# Mutating an antibody Fv against an Actinomadura nuclear transport factor 2 family protein

The target is a nuclear transport factor 2 family protein from an unclassified Actinomadura, possibly a single domain of it.

Target sequence: MTSPVLTDQNRLLVLEAVSRFGASDIAGFTELLGEDFVSHNPRVAHDPATQSGRQAFADFLSGPGSAHLRDATVAAKHVLADDALVAVHTHVATPQGDLATVDLFRLDAGKIVEHWDVVQPVPEQVLHPHGMF

Starting Fv, numbered sequentially along each chain: VH: DVQLQESGPSLVKPSQTLSLTCSVTGDSVSNNAISWIRKFPGNRLEYMGYVKYSGVTNYNPSLKSRISITRDTSKNQYYLDLNSVTTEDTATYYCANGTYDYWGQGTLVTVSA VL: DIVLTQSPATLSVTPGNSVSLSCRASQSVWFLFHWYQQKSHESPRLLIKFVIQRLSGIPSRFSGSGSGTDFTLSINSVETEDFGMYFCQQVNAGHVTFGGGTKLEIK

Backbone model:
Amino acid sequence: MTSPVLTDQNRLLVLEAVSRFGASDIAGFTELLGEDFVSHNPRVAHDPATQSGRQAFADFLSGPGSAHLRDATVAAKHVLADDALVAVHTHVATPQGDLATVDLFRLDAGKIVEHWDVVQPVPEQVLHPHGMF
Amino acid sequence: DVQLQESGPSLVKPSQTLSLTCSVTGDSVSNNAISWIRKFPGNRLEYMGYVKYSGVTNYNPSLKSRISITRDTSKNQYYLDLNSVTTEDTATYYCANGTYDYWGQGTLVTVSA
Amino acid sequence: DIVLTQSPATLSVTPGNSVSLSCRASQSVWFLFHWYQQKSHESPRLLIKFVIQRLSGIPSRFSGSGSGTDFTLSINSVETEDFGMYFCQQVNAGHVTFGGGTKLEIK
Repeated sequence: MTSPVLTDQNRLLVLEAVSRFGASDIAGFTELLGEDFVSHNPRVAHDPATQSGRQAFADFLSGPGSAHLRDATVAAKHVLADDALVAVHTHVATPQGDLATVDLFRLDAGKIVEHWDVVQPVPEQVLHPHGMF
Repeated sequence: DVQLQESGPSLVKPSQTLSLTCSVTGDSVSNNAISWIRKFPGNRLEYMGYVKYSGVTNYNPSLKSRISITRDTSKNQYYLDLNSVTTEDTATYYCANGTYDYWGQGTLVTVSA
Repeated sequence: DIVLTQSPATLSVTPGNSVSLSCRASQSVWFLFHWYQQKSHESPRLLIKFVIQRLSGIPSRFSGSGSGTDFTLSINSVETEDFGMYFCQQVNAGHVTFGGGTKLEIK
């Protein structure tokens, strides 16, 4: 009886995260993560023995290698949610080129606790009229 | 929490540049975008543009030839310049944060000879 | 550019009655769609985020719905404090646009 309510709460939490990220509010985005948050993004350096996963992800997003993400225009195109996961299909427009991404987030107790992503460059030439979004 | 306050002239002559300042407090180093929005007589709202902490901007295409939005992160101040104004630029000007949950009080600017 | 068309432009209502305000987008927008209230001499106030999420302090008589191109703000049992302007907004694809507004006024 409660699955639609929890699904909506999960979707809204991830939409809030996307909105904060799109506004370059990394500190506000980080507040939505659980302390022991885990990202499976291979570019996020994390030694669990020395820092929390939340702090490691905050460091990654604030670091010099993520400037293109902080400066990006972010548009959520599709959002799918259930009781545990939210998937967001996003157009990320950066000064260095556009990306099509899918980010999966696992929610627990009103926090984002786990993350996976896939990233595909948007080419200058798409071979059909449908685009990538 | 974040507080925003617009300041600048209340009267500008046609063909001049309208220059406004948004002062932000409660967020000592903004990792956020600041947007400028105006409300015309007749109550229509128009998004003008934003600037991010890095200095990257996004402008409403209808204003792109006349608008410049900049910032001074050391002062937590954000600036709007609108060139070559006409009486049609008379409006109340607001700044807001990037998620639009905090707005300034607004400043009325009249463009009149 | 995405155009948001609000209707009606003016809605006259007796307090206690319920109303619905329409916002229609020229192309599909998803969940980055918001509703604002603006009373005389005040700044715009964000009411509802992401189509359905009321902000803290917003009375439960306000609700949002819709998807794709058609969105609705509903106010059950309008109170005298609710009169003013209402705007929809979309924040998508790097472009931000507002609807033309609906004035809610006492009948």

All structures and binding outcomes here are computed predictions, with no measured affinities behind them.

## Light F50P

Light F50, in CDR-L2, lies against the target helix that carries L12, L15, E16 and S19. Replacing it with proline is predicted to weaken binding sharply, and the candidate has no reliable pose. Proline probably covers too little of this surface, and it may also distort the loop.

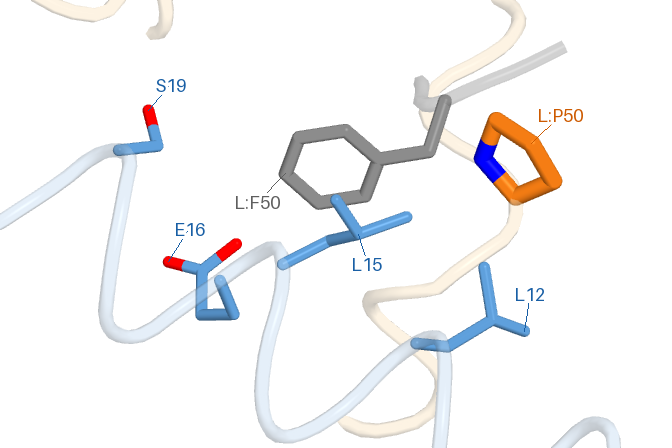
Light F50P, laid onto the earlier design's pose beside target L12, L15, E16 and S19, with the old side chain gray, the new one orange and target residues blue. Only one of the repeated predictions is pictured each time, with dashes for its possible hydrogen bonds; some don't hold up in repeat predictions, and the text doesn't count them.

## Heavy Y50H and heavy S54R

Both mutations fall in CDR-H2, where heavy Y50 hydrogen-bonds to target T73 and heavy S54 to target D71. The pair scores far below the working design, still the starting Fv, and its placement on the target is uncertain. Histidine may fall short of T73, or arginine may be too bulky where serine fits, but the two effects cannot be separated.

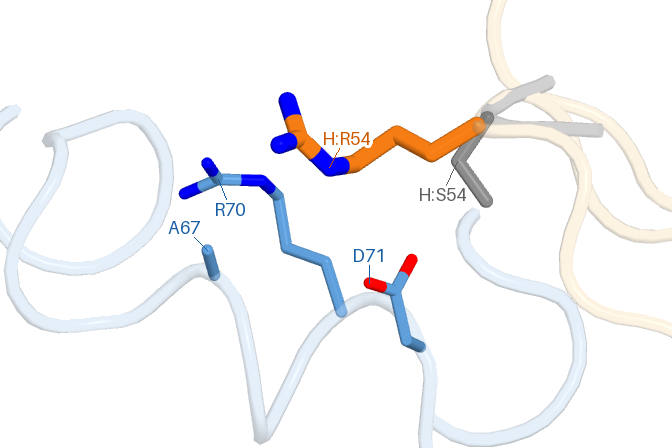
Heavy S54R with target A67, R70 and D71.

## Light F31Y

This candidate adds a hydroxyl to light F31, a CDR-L1 residue resting on target R11, L15 and V79. The mutation is predicted to be roughly neutral and is not kept. Tyrosine touches the same residues, which suggests that the ring does the work. Elsewhere, heavy N32 loses contact with target D25 and light W30 loses its hydrogen bond to the target K77 backbone, at no apparent net cost.

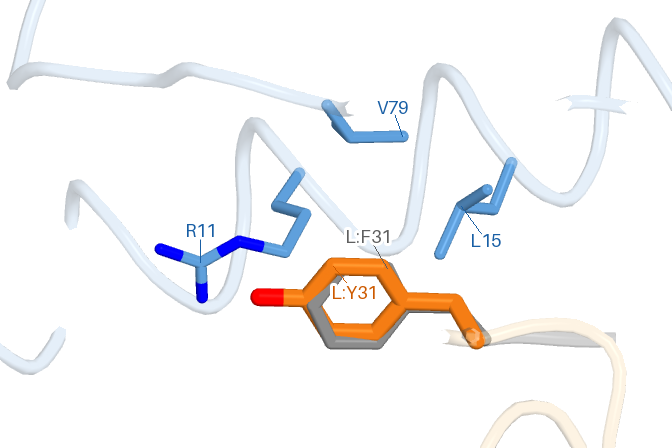
Light F31Y with target R11, L15 and V79.

## Light F50L

Leucine takes the place of light F50, the ring over target L12, L15, E16 and S19. The modelled interaction gets much weaker, and no dependable pose emerges. Leucine is still hydrophobic, so the site seems to need the size or flat shape of phenylalanine as well.

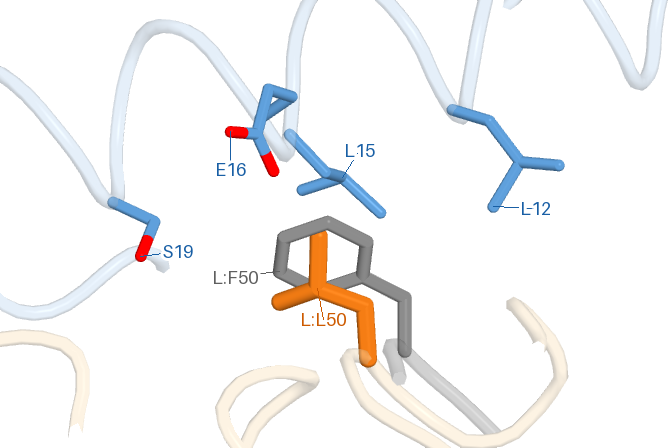
Light F50L with target L12, L15, E16 and S19.

## Light F50Q

Here light F50 becomes glutamine, offering an amide to the same helical patch, which includes the polar target residues E16 and S19. The mutation is predicted to be strongly deleterious, leaving the binding geometry unresolved. A flexible polar side chain is probably a poor substitute for a ring against target L12 and L15.

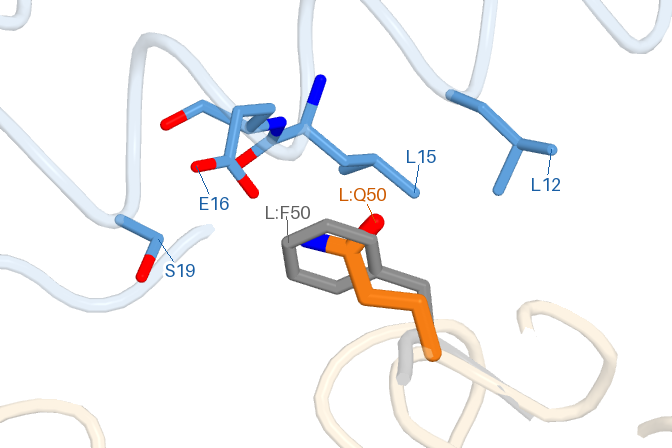
Light F50Q with target L12, L15, E16 and S19.

## Heavy K52D and light Q53L

Heavy K52, in CDR-H2, hydrogen-bonds to the backbone of target G22, R70 and A72 and leans on D71. Light Q53, in CDR-L2, touches target L12. Together the mutations are predicted to weaken binding severely, and the Fv has no trustworthy placement. Aspartate cannot donate hydrogen bonds to backbone carbonyls as lysine does, and it brings negative charge near D71. That makes K52D the likelier cause, though neither mutation is tested alone.

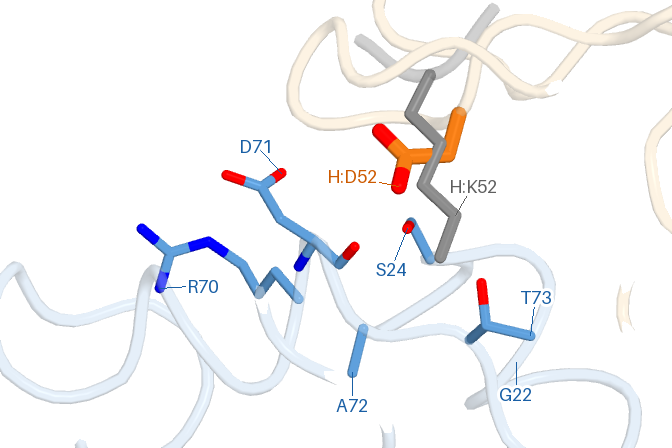
Heavy K52D, laid onto the earlier design's pose, with target G22, S24, R70, D71, A72 and T73.

## Heavy V56F

Heavy V56, also in CDR-H2, touches only target D71. With phenylalanine here, the candidate scores far above the starting Fv and becomes the working design.

The ring keeps the D71 contact and reaches target A72 and P95. Heavy N58 gains a hydrogen bond to target T73, while the contacts of heavy N32 with target D25 and heavy K52 with target D71 drop away. The likely benefit is that the ring covers nonpolar loop surface beyond valine's reach, since alanine and proline both pack well against aromatics.

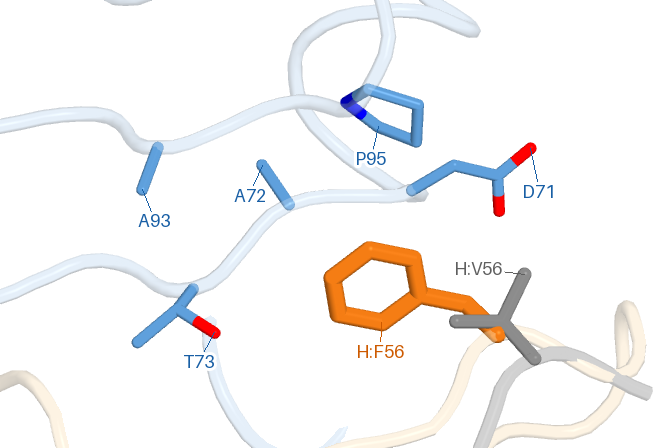
Heavy V56F with target D71, A72, T73, A93 and P95.

## Light F31L and light I52Y

Light F31 sits on target R11, L15 and V79, and light I52, in CDR-L2, now meets target D8 and L12. Changing both is predicted to be very harmful.

Light L31 retains R11 and L15 but misses V79, and light Y52 finds no consistent partner. The bond from heavy N58 to target T73 also disappears. Thinner packing along the helix is a plausible explanation, but either mutation could be responsible.

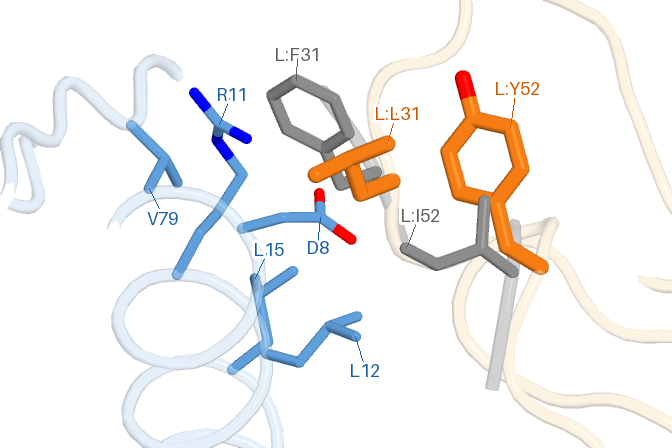
Light F31L and light I52Y with target D8, R11, L12, L15 and V79.

## Heavy A33E

Heavy A33, in CDR-H1, nestles against target A23, and their backbones share a hydrogen bond. Glutamate is predicted to weaken binding greatly, with no convincing pose. Such a close approach probably leaves little room for a long side chain and no good way to solvate its charge.

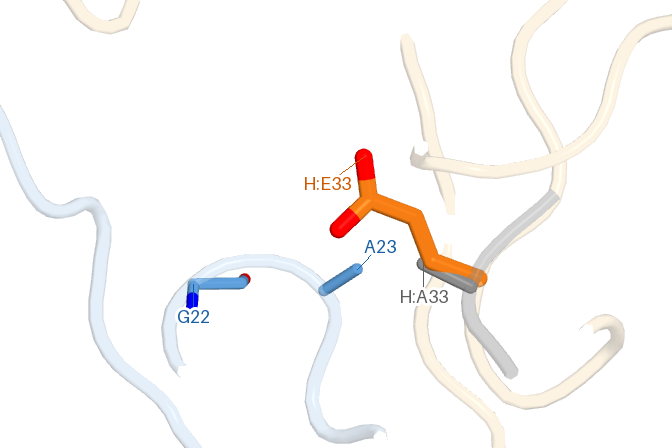
Heavy A33E with target G22 and A23.

## Light N92F

Light N92, in CDR-L3, only grazes the target strand at A75, A76 and K77. The phenylalanine candidate scores far below the working design and cannot be placed reliably. The faint original contacts do not explain so large a loss. The ring may crowd the strand or disturb the CDR.

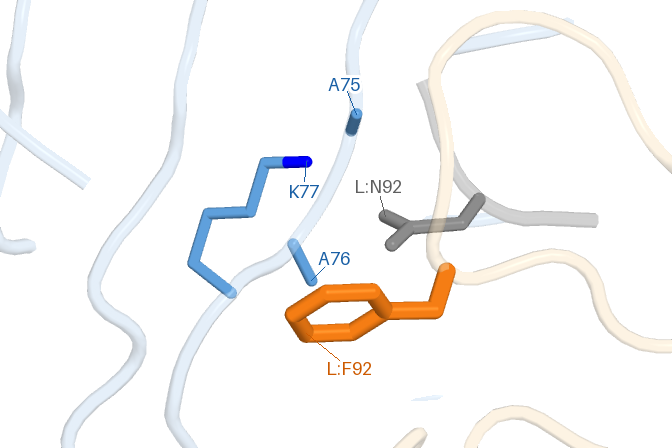
Light N92F with target A75, A76 and K77.

## Light F50V

Valine replaces light F50 against target L12, L15, E16 and S19, this time with heavy F56 present. The predicted effect is strongly deleterious, and the pose is again undetermined. Like proline, leucine and glutamine, valine lacks the broad aromatic face that appears to hold this helix.

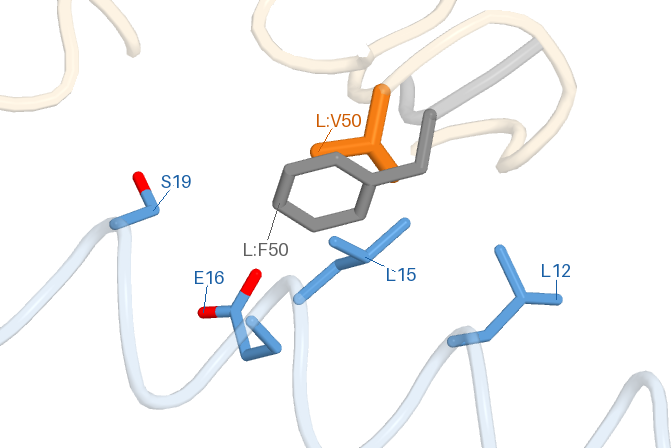
Light F50V with target L12, L15, E16 and S19.

## Heavy Y50V

Heavy Y50, whose hydroxyl bonds to target T73, is shortened to valine. The modelled interaction gets much weaker.

Valine makes no lasting contact with the target. Heavy F56 loses target A72 and heavy N58 loses its bond to T73, while a new hydrogen bond from light N92 to target K77 does not compensate. Tyrosine may both reach the strand and support its CDR-H2 neighbours, a reading also consistent with the earlier histidine candidate.

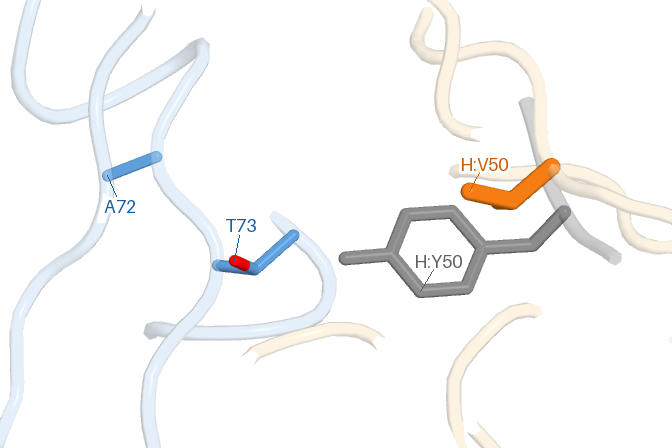
Heavy Y50V with target A72 and T73.

## Light L32F and light V96T

Light L32, in CDR-L1, just brushes target L15 and A76, and light V96, in CDR-L3, has no regular target contact. The pair is predicted to strengthen binding, and both mutations join heavy V56F in the working design.

Light F32 packs against target L15, V18 and A76, bridging helix and strand, while light T96 stays off the target. Heavy F56 adds target T73 and heavy T99 gains target S19 and R20, although heavy N58 loses its bond to T73. Filling a hydrophobic gap with F32 is the natural inference, but an indirect contribution from T96 cannot be excluded.

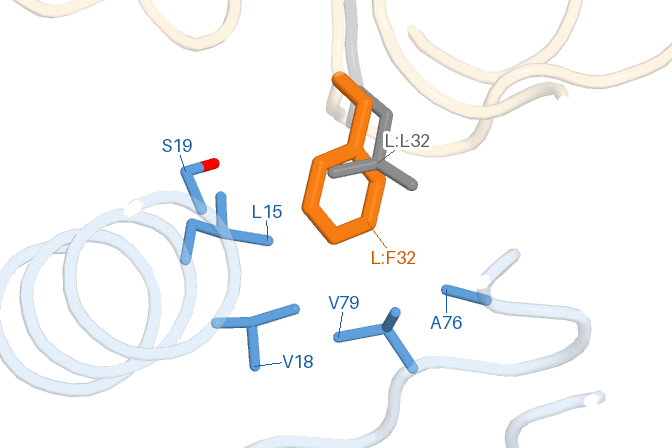
Light L32F with target L15, V18, S19, A76 and V79.

## Light W30L

Light W30, in CDR-L1, lies along target K77, H78 and V79 and hydrogen-bonds to the K77 backbone. Leucine is predicted to be beneficial and is carried forward.

Light L30 gives up the hydrogen bond and V79, keeps K77 and H78, and picks up A76. The contacts alone do not account for the gain. A smaller side chain may settle more easily against the strand now that light F32 is nearby.

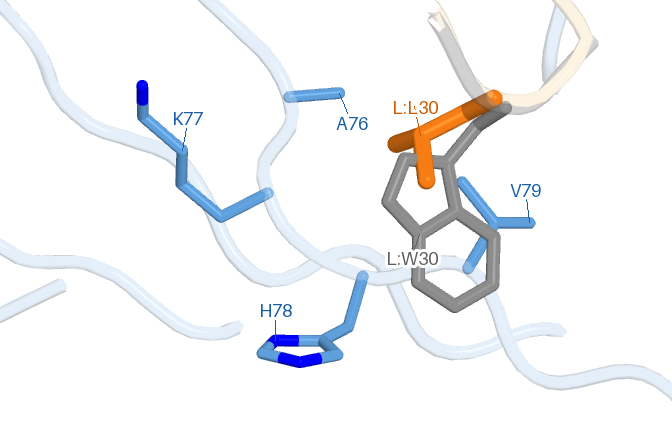
Light W30L with target A76, K77, H78 and V79.

## Heavy N32M

Heavy N32, in CDR-H1, has only glancing contact with target A23, S24 and D25. Methionine is predicted to be harmless but no real help, so asparagine stays. Heavy M32 merely skims A23, and heavy N31 loses its backbone hydrogen bond to target D25. This side chain seems to contribute little in either form.

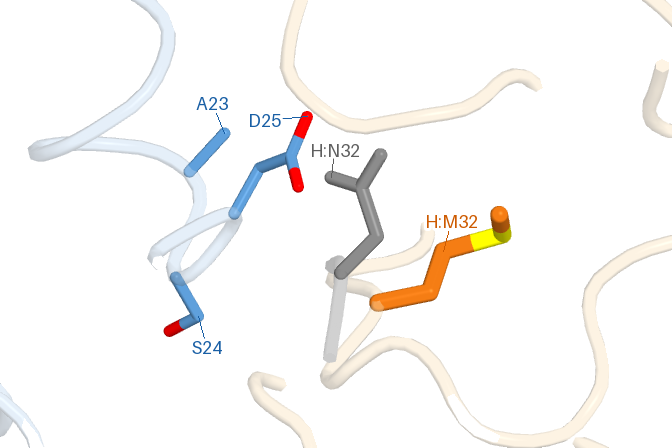
Heavy N32M with target A23, S24 and D25.

## The final design

The best design carries heavy V56F with light W30L, L32F and V96T. It scores far above the starting Fv, and its interface is predicted with confidence.

Final sequences: VH: DVQLQESGPSLVKPSQTLSLTCSVTGDSVSNNAISWIRKFPGNRLEYMGYVKYSGFTNYNPSLKSRISITRDTSKNQYYLDLNSVTTEDTATYYCANGTYDYWGQGTLVTVSA VL: DIVLTQSPATLSVTPGNSVSLSCRASQSVLFFFHWYQQKSHESPRLLIKFVIQRLSGIPSRFSGSGSGTDFTLSINSVETEDFGMYFCQQVNAGHTTFGGGTKLEIK

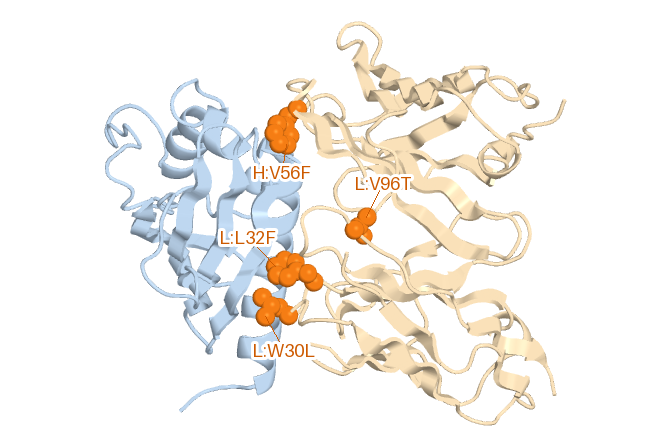
The whole final complex, with the target pale blue, the binder pale orange and side chains that differ from the start as orange spheres.

## What the predictions favor against this target

The predictions favor aromatic cover of the target helix around L12, L15 and V18. Light F50 tolerates none of the smaller or polar replacements tried. Light 31 accepts phenylalanine or tyrosine, and light F32, introduced together with T96, extends the packing to target A76. At the margins, light I52 and Q53 meet target L12, and light K49 forms a salt bridge with target E16. Heavy D101 also lies near E16, a possible repulsion that remains untested.

Along the target strand from A76 to H78, more modest side chains are preferred. Leucine scores above tryptophan at light 30, and asparagine far above phenylalanine at light 92, where it ends up bonded to the A76 backbone.

On the heavy side, the favored pattern is a small residue at 33 against target A23, a lysine at 52 for the backbone of target G22, R70 and A72, and a serine at 54 for target D71. The case for the last two rests on contacts and paired mutations. An aromatic at heavy 56, reaching target A72 and P95, gives the largest predicted gain. Heavy Y50 is worth keeping, although its bond to T73 is not evident in the final model.

The changes to avoid are removing the rings at light 50 or heavy 50, adding bulk at light 92, and placing acidic side chains at heavy 33 or, probably, heavy 52, where the Fv meets the target's backbone.